Mutating a minibinder against an ArsR family regulator

The chemical problem at this site was how to cover a largely nonpolar surface of leucines, cysteines and aromatic rings while accommodating the charged groups and loops around it. The target was an ArsR family transcriptional regulator from Verrucomicrobiota, possibly a single domain of it. The binder was an 86-residue helical miniprotein that faced it mainly through helices 2 and 3. Every structure and change in binding described here came from computation, and none from experiment.

Target sequence: MPPRSKSFPRLADPSSLVAIYKCLCDLNRLRILHLLREGPLCVCHLQETLGIGPTRTSQQLAFLRKHGMVEVRVCGQWRVYALPEKPGAALSANLACLQDCVTSYPQFAADRAKLAKVRKSICGPEL

Starting binder: GKIEKLAEEILEVIEKNQKLSEEEKKILKKFFIAILKEVYSKSDKNEEAFVFVVSLVIKVYLKMNKLSFNKNMEKEIKALLKKFFQ

Folding the sequences together gives this model.
């Protein structure tokens, strides 16, 4: 007789995982993750590039940090955000899928272009 | 409601492309409803953002759980999401 408790669907109960996937349900959080793919950024460069105001930027970063999606370090007077060196499974899958999809949504290319300008015009740490 | 109907339509696309147990259907439907509500509230009525973010989250979830998600499925799901705004 097969054990009843060993019948395993491929899917985890989503109620326990919805908080993790909620991190991925906001375009501005996806924009942050996309910008950090190429390396760490200070909060001022993120704020200026995103253009959503300092309060919203801080709230989005705090949410990502709380769920282990970003890390923060103090570099002199700057707060510097980066992706974790060993991302969890959900973040890793998101980054891979996002990489495949960024060209289908123009905001991501615009963000890259703006970041390049922001790095030239706003002081930050050497990263 | 409209979100529940949309979740069922998305589930039908998934079902056409792989066998699902009744428990898997329940789990997927609950997930789709939760994601649709969350993204809709965050998208500020921006159709393009809603379509992009929902399709991305569904893709991530299905791939993590080793379920099929091909370009045909993606196109069908995006069409359903666009229709939701019309």
């Amino acid at each position: 007789m097969p054990p009843r408790s060993k019948s395993f669907p491929r899917l985890a109960d989503p109620s326990s995982l919805v908080a993790i996937y909620k991190c991925l349900c906001d375009l501005n959080r996806l924009r942050i993750l996309h910008l950090l793919r190429e390396g760490p950024l200070c909060v001022c460069h993120l704020q200026e590039t995103l253009g959503i105001g300092p309060t919203r930027t801080s709230q989005q970063l705090a949410f990502l940090r709380k769920h282990g999606m970003v890390e923060v370090r103090v570099c002199g007077q700057w707060r510097v955000y980066a992706l974790p060196e060993k991302p969890g499974a959900a973040l890793s899958a998101n980054l891979a899928c996002l990489q495949d999809c960024v060209t289908s949504y123009p905001q991501f290319a615009a963000d890259r272009a703006k970041l390049a300008k922001v790095r030239k015009s706003i002081c930050g740490p050497e990263l | 409601g409209k979100i529940e109907k949309l979740a069922e339509e998305i589930l039908e696309v998934i079902e056409k492309n792989q066998k699902l147990s009744e428990e898997e259907k329940k789990i997927l439907k609950k997930f789709f409803i939760a994601i649709l509500k969350e993204v809709y509230s965050k998208s500020d009525k921006n159709e393009e953002a809603f379509v992009f973010v929902v399709s991305l989250v569904i893709k991530v979830y299905l791939k993590m759980n080793k379920l099929s998600f091909n370009k045909n499925m993606e196109k069908e799901i995006k069409a359903l999401l666009k229709k939701f705004f019309q």

Each step mutated the parent sequence, meaning the best design up to that point, and was compared with it.

Step 1. Lysine 42 to asparagine in helix 2 and lysine 59 to glutamine in helix 3 together gave a better predicted binder. Lys42 had only grazed target Cys25 and Asp26, whereas Asn42 hydrogen-bonded to the Cys25 backbone and rested against Asp26. A short amide is well suited to pairing with an exposed peptide group. Position 59 shifted from target Cys97 to Cys101. Either mutation could have supplied the gain, and both entered the parent sequence.

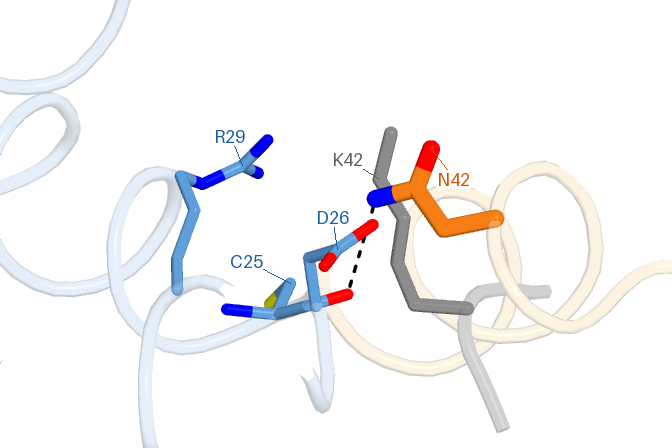
Lysine 42 to asparagine beside target Cys25, Asp26 and Arg29, with the old side chain gray, the new one orange and target residues blue. These views use one predicted model apiece and draw its polar contacts as dashes; the description keeps to bonds found in a majority of the models.

Step 2. Phenylalanine 31 to methionine in helix 2, with lysine 63 to arginine in helix 3, was computed to be about neutral. Met31 kept the contact with target Pro14 but lost Tyr21. Arg63 stayed on target Cys97 and gave up Cys101 while forming a salt bridge with Asp100. The new ion pair may have offset the lost packing, or neither may have mattered much. The parent sequence was retained.

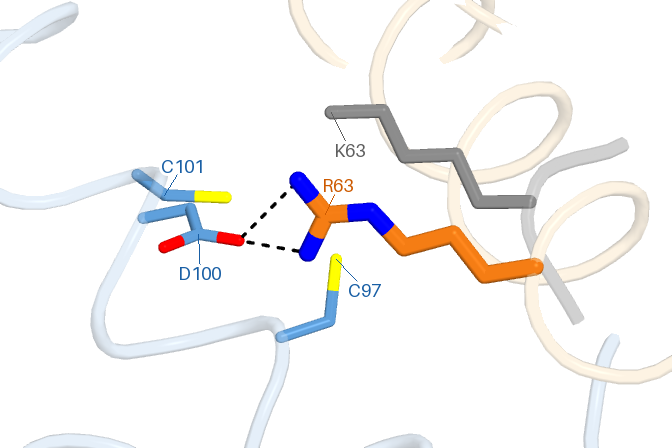
Lysine 63 to arginine near target Cys97, Asp100 and Cys101.

Step 3. For serine 43 to glutamate in helix 2 and phenylalanine 52 to methionine in helix 3, the predicted effect was positive. Ser43 had made no lasting contact, but Glu43 hydrogen-bonded to the backbone of target Leu27, despite lying near the like charge of Asp26. Met52 kept the packing on target Tyr105 and Phe108 and left Leu27, which binder Ala49 now touched. Binder Lys78 also gained a hydrogen bond to Tyr105. The flexible methionine may have let the helix settle more comfortably, although its share could not be separated from that of Glu43. Both mutations were carried forward.

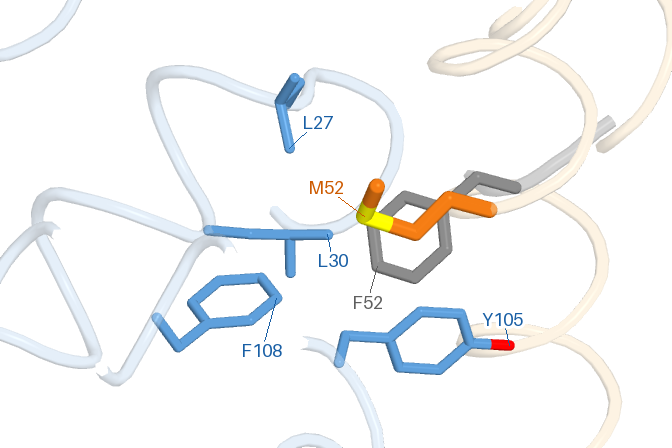
Phenylalanine 52 to methionine among target Leu27, Leu30, Tyr105 and Phe108.

Step 4. Alanine 34 to phenylalanine in helix 2 and valine 60 to methionine in helix 3 left predicted binding essentially unchanged. Phe34 reached target Val18 and Lys22, where alanine had held no steady contact. Met60 added target Leu24 to the valine's partners, Cys97, Leu98 and Cys101, while binder Met52 lost target Phe108. The extra nonpolar contact brought no net benefit, and neither mutation was kept.

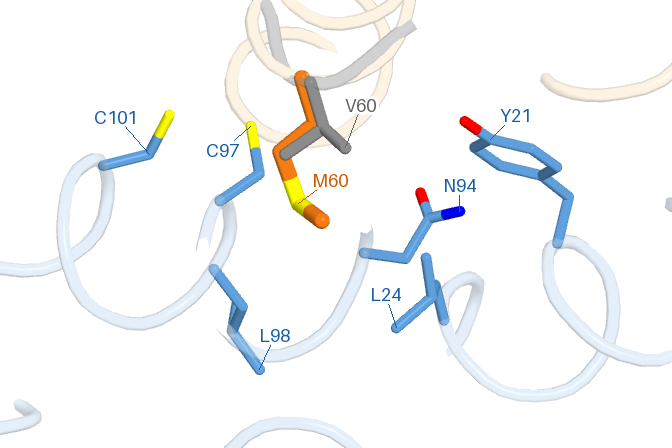
Valine 60 to methionine near target Leu24, Cys97, Leu98 and Cys101.

Step 5. Valine 39 to threonine in helix 2, paired with leucine 56 to isoleucine in helix 3, was also computed to make little difference. The more polar Thr39 loosened the valine's contact with target Cys25. Ile56 exchanged target Cys101 for Leu30 and remained on Val102, Tyr105 and Phe108, suggesting that this nonpolar patch could accept a differently branched side chain. The parent sequence stood.

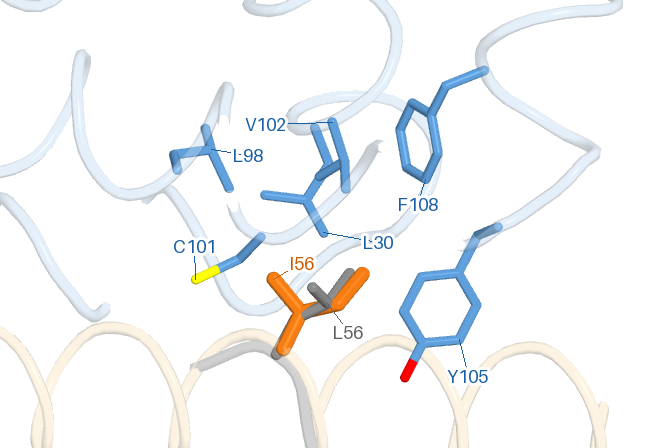
Leucine 56 to isoleucine among target Leu30, Cys101, Val102, Tyr105 and Phe108.

Step 6. Methionine 52 to phenylalanine and glutamine 59 to lysine, both restoring starting residues in helix 3, produced a poorer predicted binder. Phe52 regained target Leu27 as binder Ala49 lost it, and binder Leu56 and Lys78 both lost their contacts with target Tyr105. Lys59 touched target Cys101 just as glutamine had. The rigid ring may have disturbed the packing around Tyr105, but the restored charge could also have contributed. Met52 and Gln59 stayed.

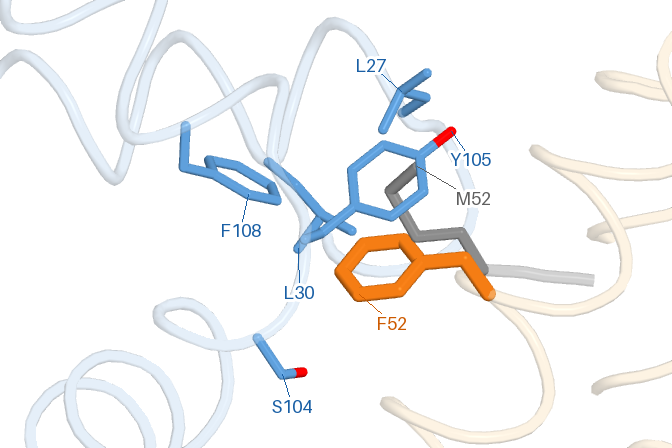
Methionine 52 to phenylalanine beside target Leu27, Tyr105 and Phe108.

Step 7. Glutamate 38 to phenylalanine in helix 2, with lysine 63 to leucine in helix 3, was computed to be strongly unfavorable. Phe38 still lay against target Lys22 and Cys25, but without a negative charge to complement the lysine. Leu63 only brushed target Cys97 and Cys101. Binder Asn42 and Glu43 both lost their hydrogen bonds to the target backbone, so the ring may have displaced the end of helix 2. A new salt bridge from binder Asp44 to target Arg56 did not compensate, and the pair was discarded.

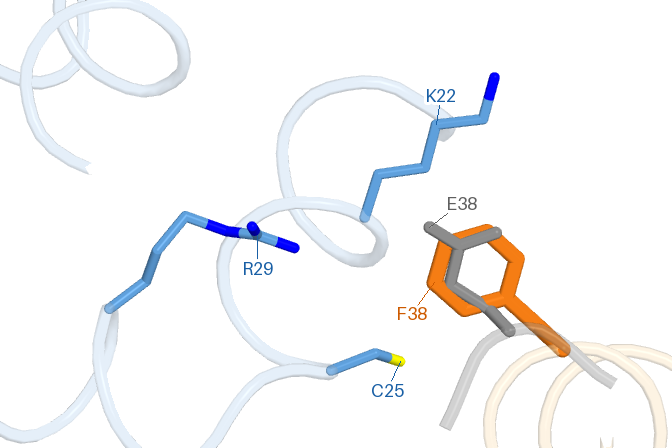
Glutamate 38 to phenylalanine near target Lys22, Cys25 and Arg29.

Step 8. The predicted effect of glutamate 15 to alanine in helix 1 and phenylalanine 31 to methionine in helix 2 was negligible. Position 15 had no steady contact with the target in either form. Met31 held the ring's contact with target Tyr21 and added Leu11, which suggested that an aromatic side chain was not essential there. The parent sequence did not change.

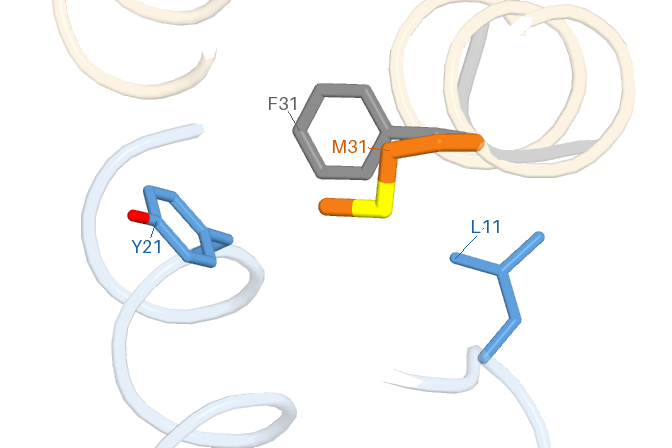
Phenylalanine 31 to methionine beside target Leu11 and Tyr21.

Step 9. Asparagine 42 to glutamine in helix 2 and valine 60 to alanine in helix 3 made a much poorer predicted binder. Gln42 preserved the hydrogen bond to the target Cys25 backbone but left Asp26, and binder Glu43 lost its bond to target Leu27. Ala60 lost target Leu98 and only skimmed Cys97 and Cys101. An underfilled nonpolar site and an overlong amide were both plausible causes. Neither mutation was retained.

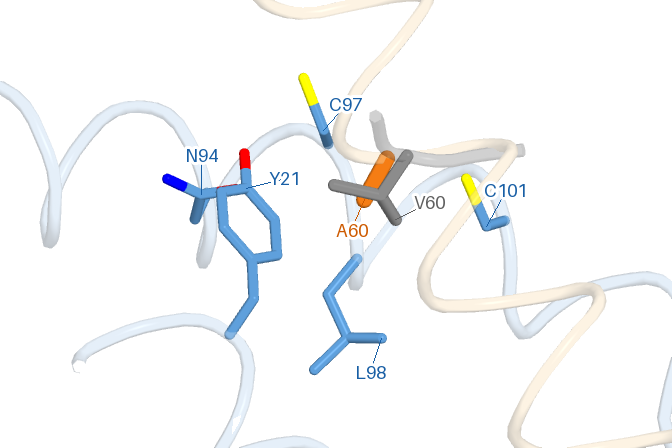
Valine 60 to alanine near target Cys97, Leu98 and Cys101.

Step 10. Phenylalanine 31 to methionine and lysine 63 to arginine, the pair from step 2 now placed in the newer parent sequence, again had no clear predicted effect. Met31 traded target Tyr21 for Pro14. Arg63 formed its salt bridge with target Asp100, this time keeping both Cys97 and Cys101. Even so, the pair offered no advantage and was set aside.

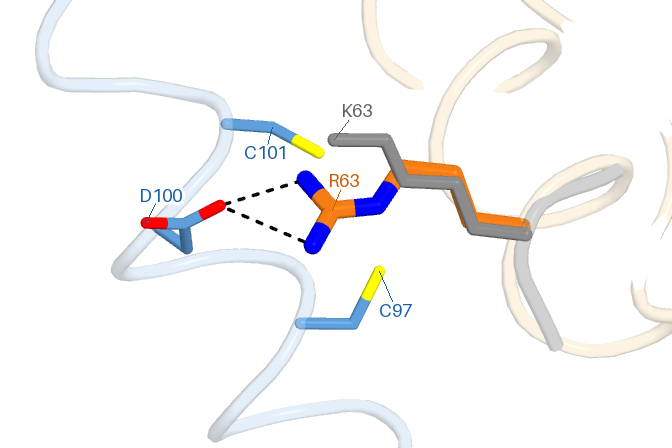
Lysine 63 to arginine alongside target Cys97, Asp100 and Cys101.

Step 11. For glutamine 59 to tryptophan and lysine 63 to tryptophan, one turn apart on helix 3, the predicted effect was strongly negative. In the parent sequence Gln59 lay on target Cys101, and Lys63 on Cys97 and Cys101. The variant could not be placed on the target with confidence, so its contacts were unknown. Two bulky indoles may have crowded this helical face, but that remained conjecture. The variant was dropped.

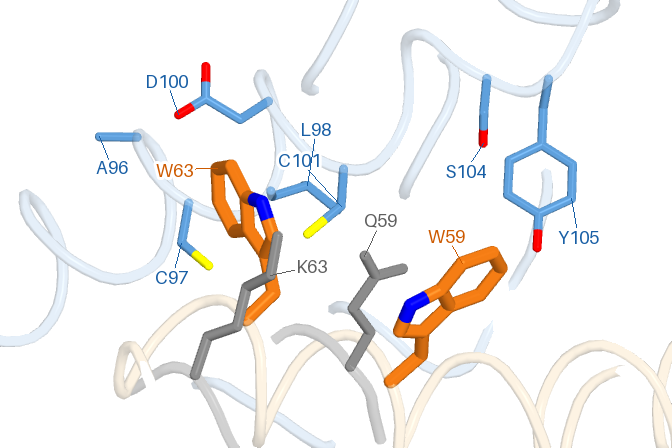
Glutamine 59 to tryptophan and lysine 63 to tryptophan near target Cys97, Asp100 and Cys101, with the variant overlaid on the pose of the parent sequence.

Step 12. Leucine 56 to isoleucine and valine 60 to methionine, combined on helix 3, gave neither a better nor a poorer predicted binder. Ile56 again swapped target Cys101 for Leu30, and Met60 extended to target Leu24 and Asn94. As in steps 4 and 5, binder Met52 lost target Phe108, so the packing seemed to have been redistributed more than improved. Leu56 and Val60 remained.

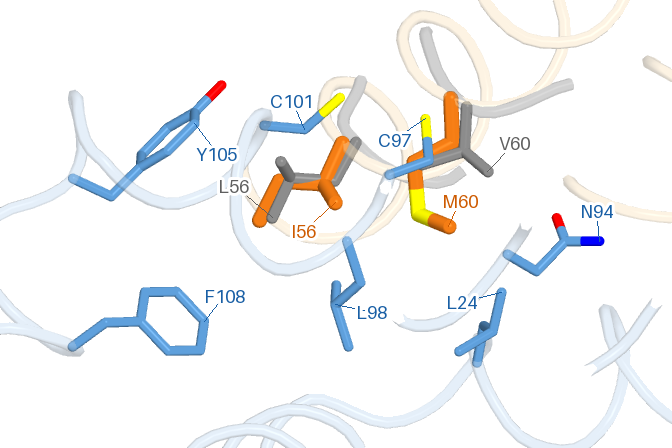
Valine 60 to methionine and leucine 56 to isoleucine near target Leu24, Asn94, Cys101, Tyr105 and Phe108.

Step 13. Glutamate 38 to aspartate in helix 2 and leucine 56 to valine in helix 3 were computed to be roughly neutral together. Asp38 stayed on target Cys25 and turned the contact with Lys22 into a salt bridge. The smaller Val56 lost target Cys101 and Phe108, gained Leu30, and kept Val102 and Tyr105. Both positions appeared to tolerate shortening within the same chemical class, unless the effects canceled. The parent sequence was kept.

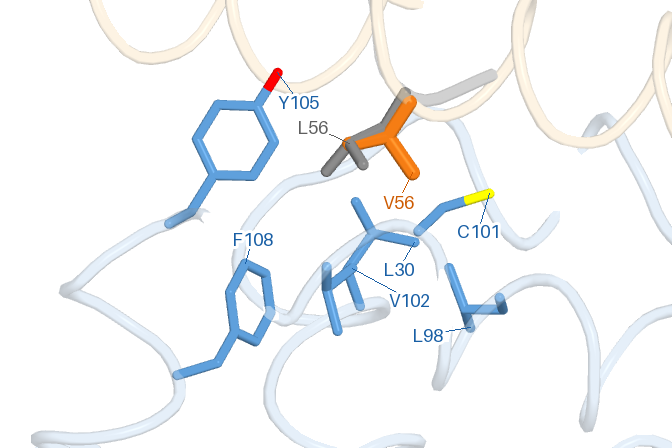
Leucine 56 to valine among target Leu30, Cys101, Val102, Tyr105 and Phe108.

Step 14. Asparagine 42 to threonine in helix 2, with valine 53 to phenylalanine in helix 3, was computed to be highly unfavorable. Thr42 made no stable contact, forfeiting the hydrogen bond to the target Cys25 backbone. Phe53 kept target Cys25, Leu27 and Leu30 and spread onto Asp26, while binder Glu43 and Ala49 both lost Leu27. The threonine may have been too short, or the ring may have pushed the target loop away. Both mutations were rejected.

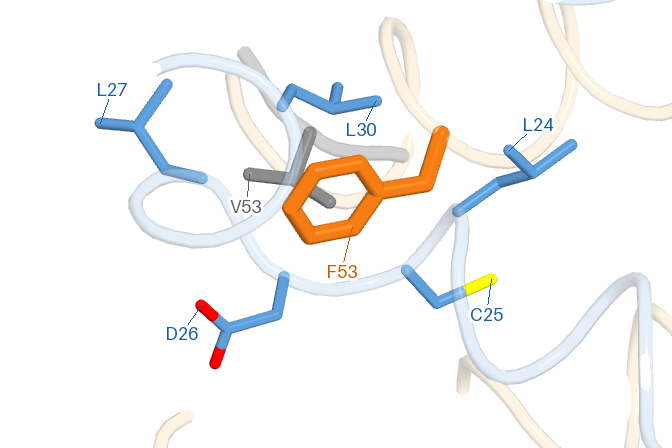
Valine 53 to phenylalanine beside target Cys25, Asp26, Leu27 and Leu30.

Step 15. Valine 39 to methionine in helix 2 and leucine 56 to methionine in helix 3 had a negative predicted effect. Met39 packed on target Cys25 as valine had, and Met56 added target Leu98 to the leucine's contacts. However, binder Glu43 lost its hydrogen bond to target Leu27, and binder Met52 lost target Phe108. The longer side chains may have shifted the binder, at a cost not repaid by a new salt bridge from binder Lys30 to target Asp13. The parent sequence held.

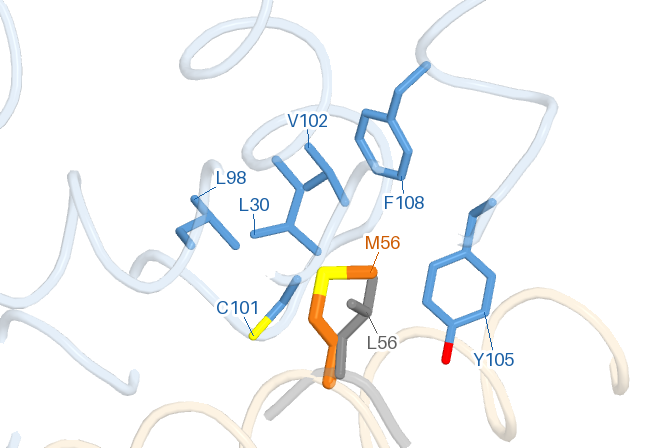
Leucine 56 to methionine among target Leu98, Cys101, Val102, Tyr105 and Phe108.

Step 16. With lysine 63 to valine and methionine 64 to tyrosine, both in helix 3, predicted binding stayed about level. Val63 kept target Cys97 but lost Cys101. Tyr64 remained on target Ala93 and Asn94, leaving Cys97 for Leu17 and Ala90. This end of the helix apparently had room for a ring, and did not strictly need the charge at 63. Neither mutation was adopted.

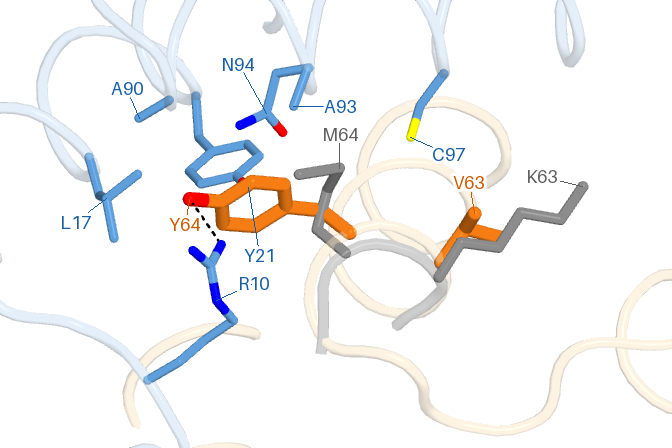
Methionine 64 to tyrosine and lysine 63 to valine near target Leu17, Ala90, Ala93, Asn94 and Cys97.

The best design overall came from step 3 and carried Asn42, Glu43, Met52 and Gln59. It was a far better predicted binder than the starting design, and its interface was modelled with confidence.

Final binder: GKIEKLAEEILEVIEKNQKLSEEEKKILKKFFIAILKEVYSNEDKNEEAFVMVVSLVIQVYLKMNKLSFNKNMEKEIKALLKKFFQ

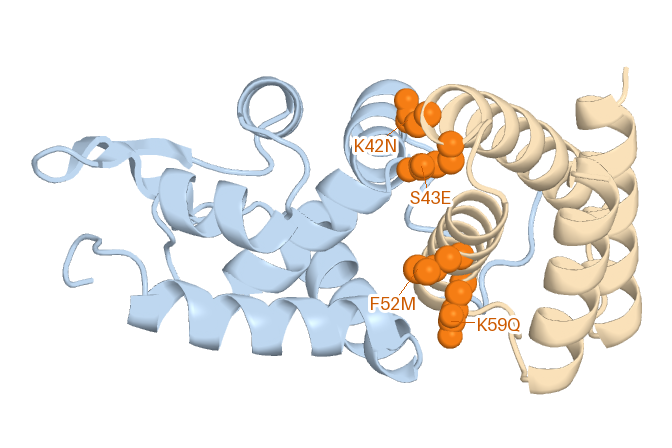
The whole final complex, with the target pale blue, the binder pale orange and the side chains that differ from the start as orange spheres.

For this target, the predictions favored a nonpolar helix 3 face backed by polar contacts from helix 2. Binder Asn42 and Glu43 bonded to the backbone of target Cys25 and Leu27, and every variant that lost the Glu43 bond was a poorer predicted binder. Binder position 38 suited an acid beside target Lys22. On helix 3, the preferred arrangement put flexible Met52 against target Tyr105 and Phe108, compact Val53 against Cys25, Leu27 and Leu30, and neutral Gln59 against Cys101. Binder position 56 accepted leucine, isoleucine or valine, and position 60 accepted valine or methionine.

The predictions argued against rings at binder positions 38 and 53, paired tryptophans at 59 and 63, alanine at 60, glutamine or threonine at 42, and paired methionines at 39 and 56. Because mutations always came in pairs, none of these warnings could be pinned on a single residue. Overall, the predictions favored preserving the backbone hydrogen bonds and a close nonpolar fit over adding bulk or salt bridges.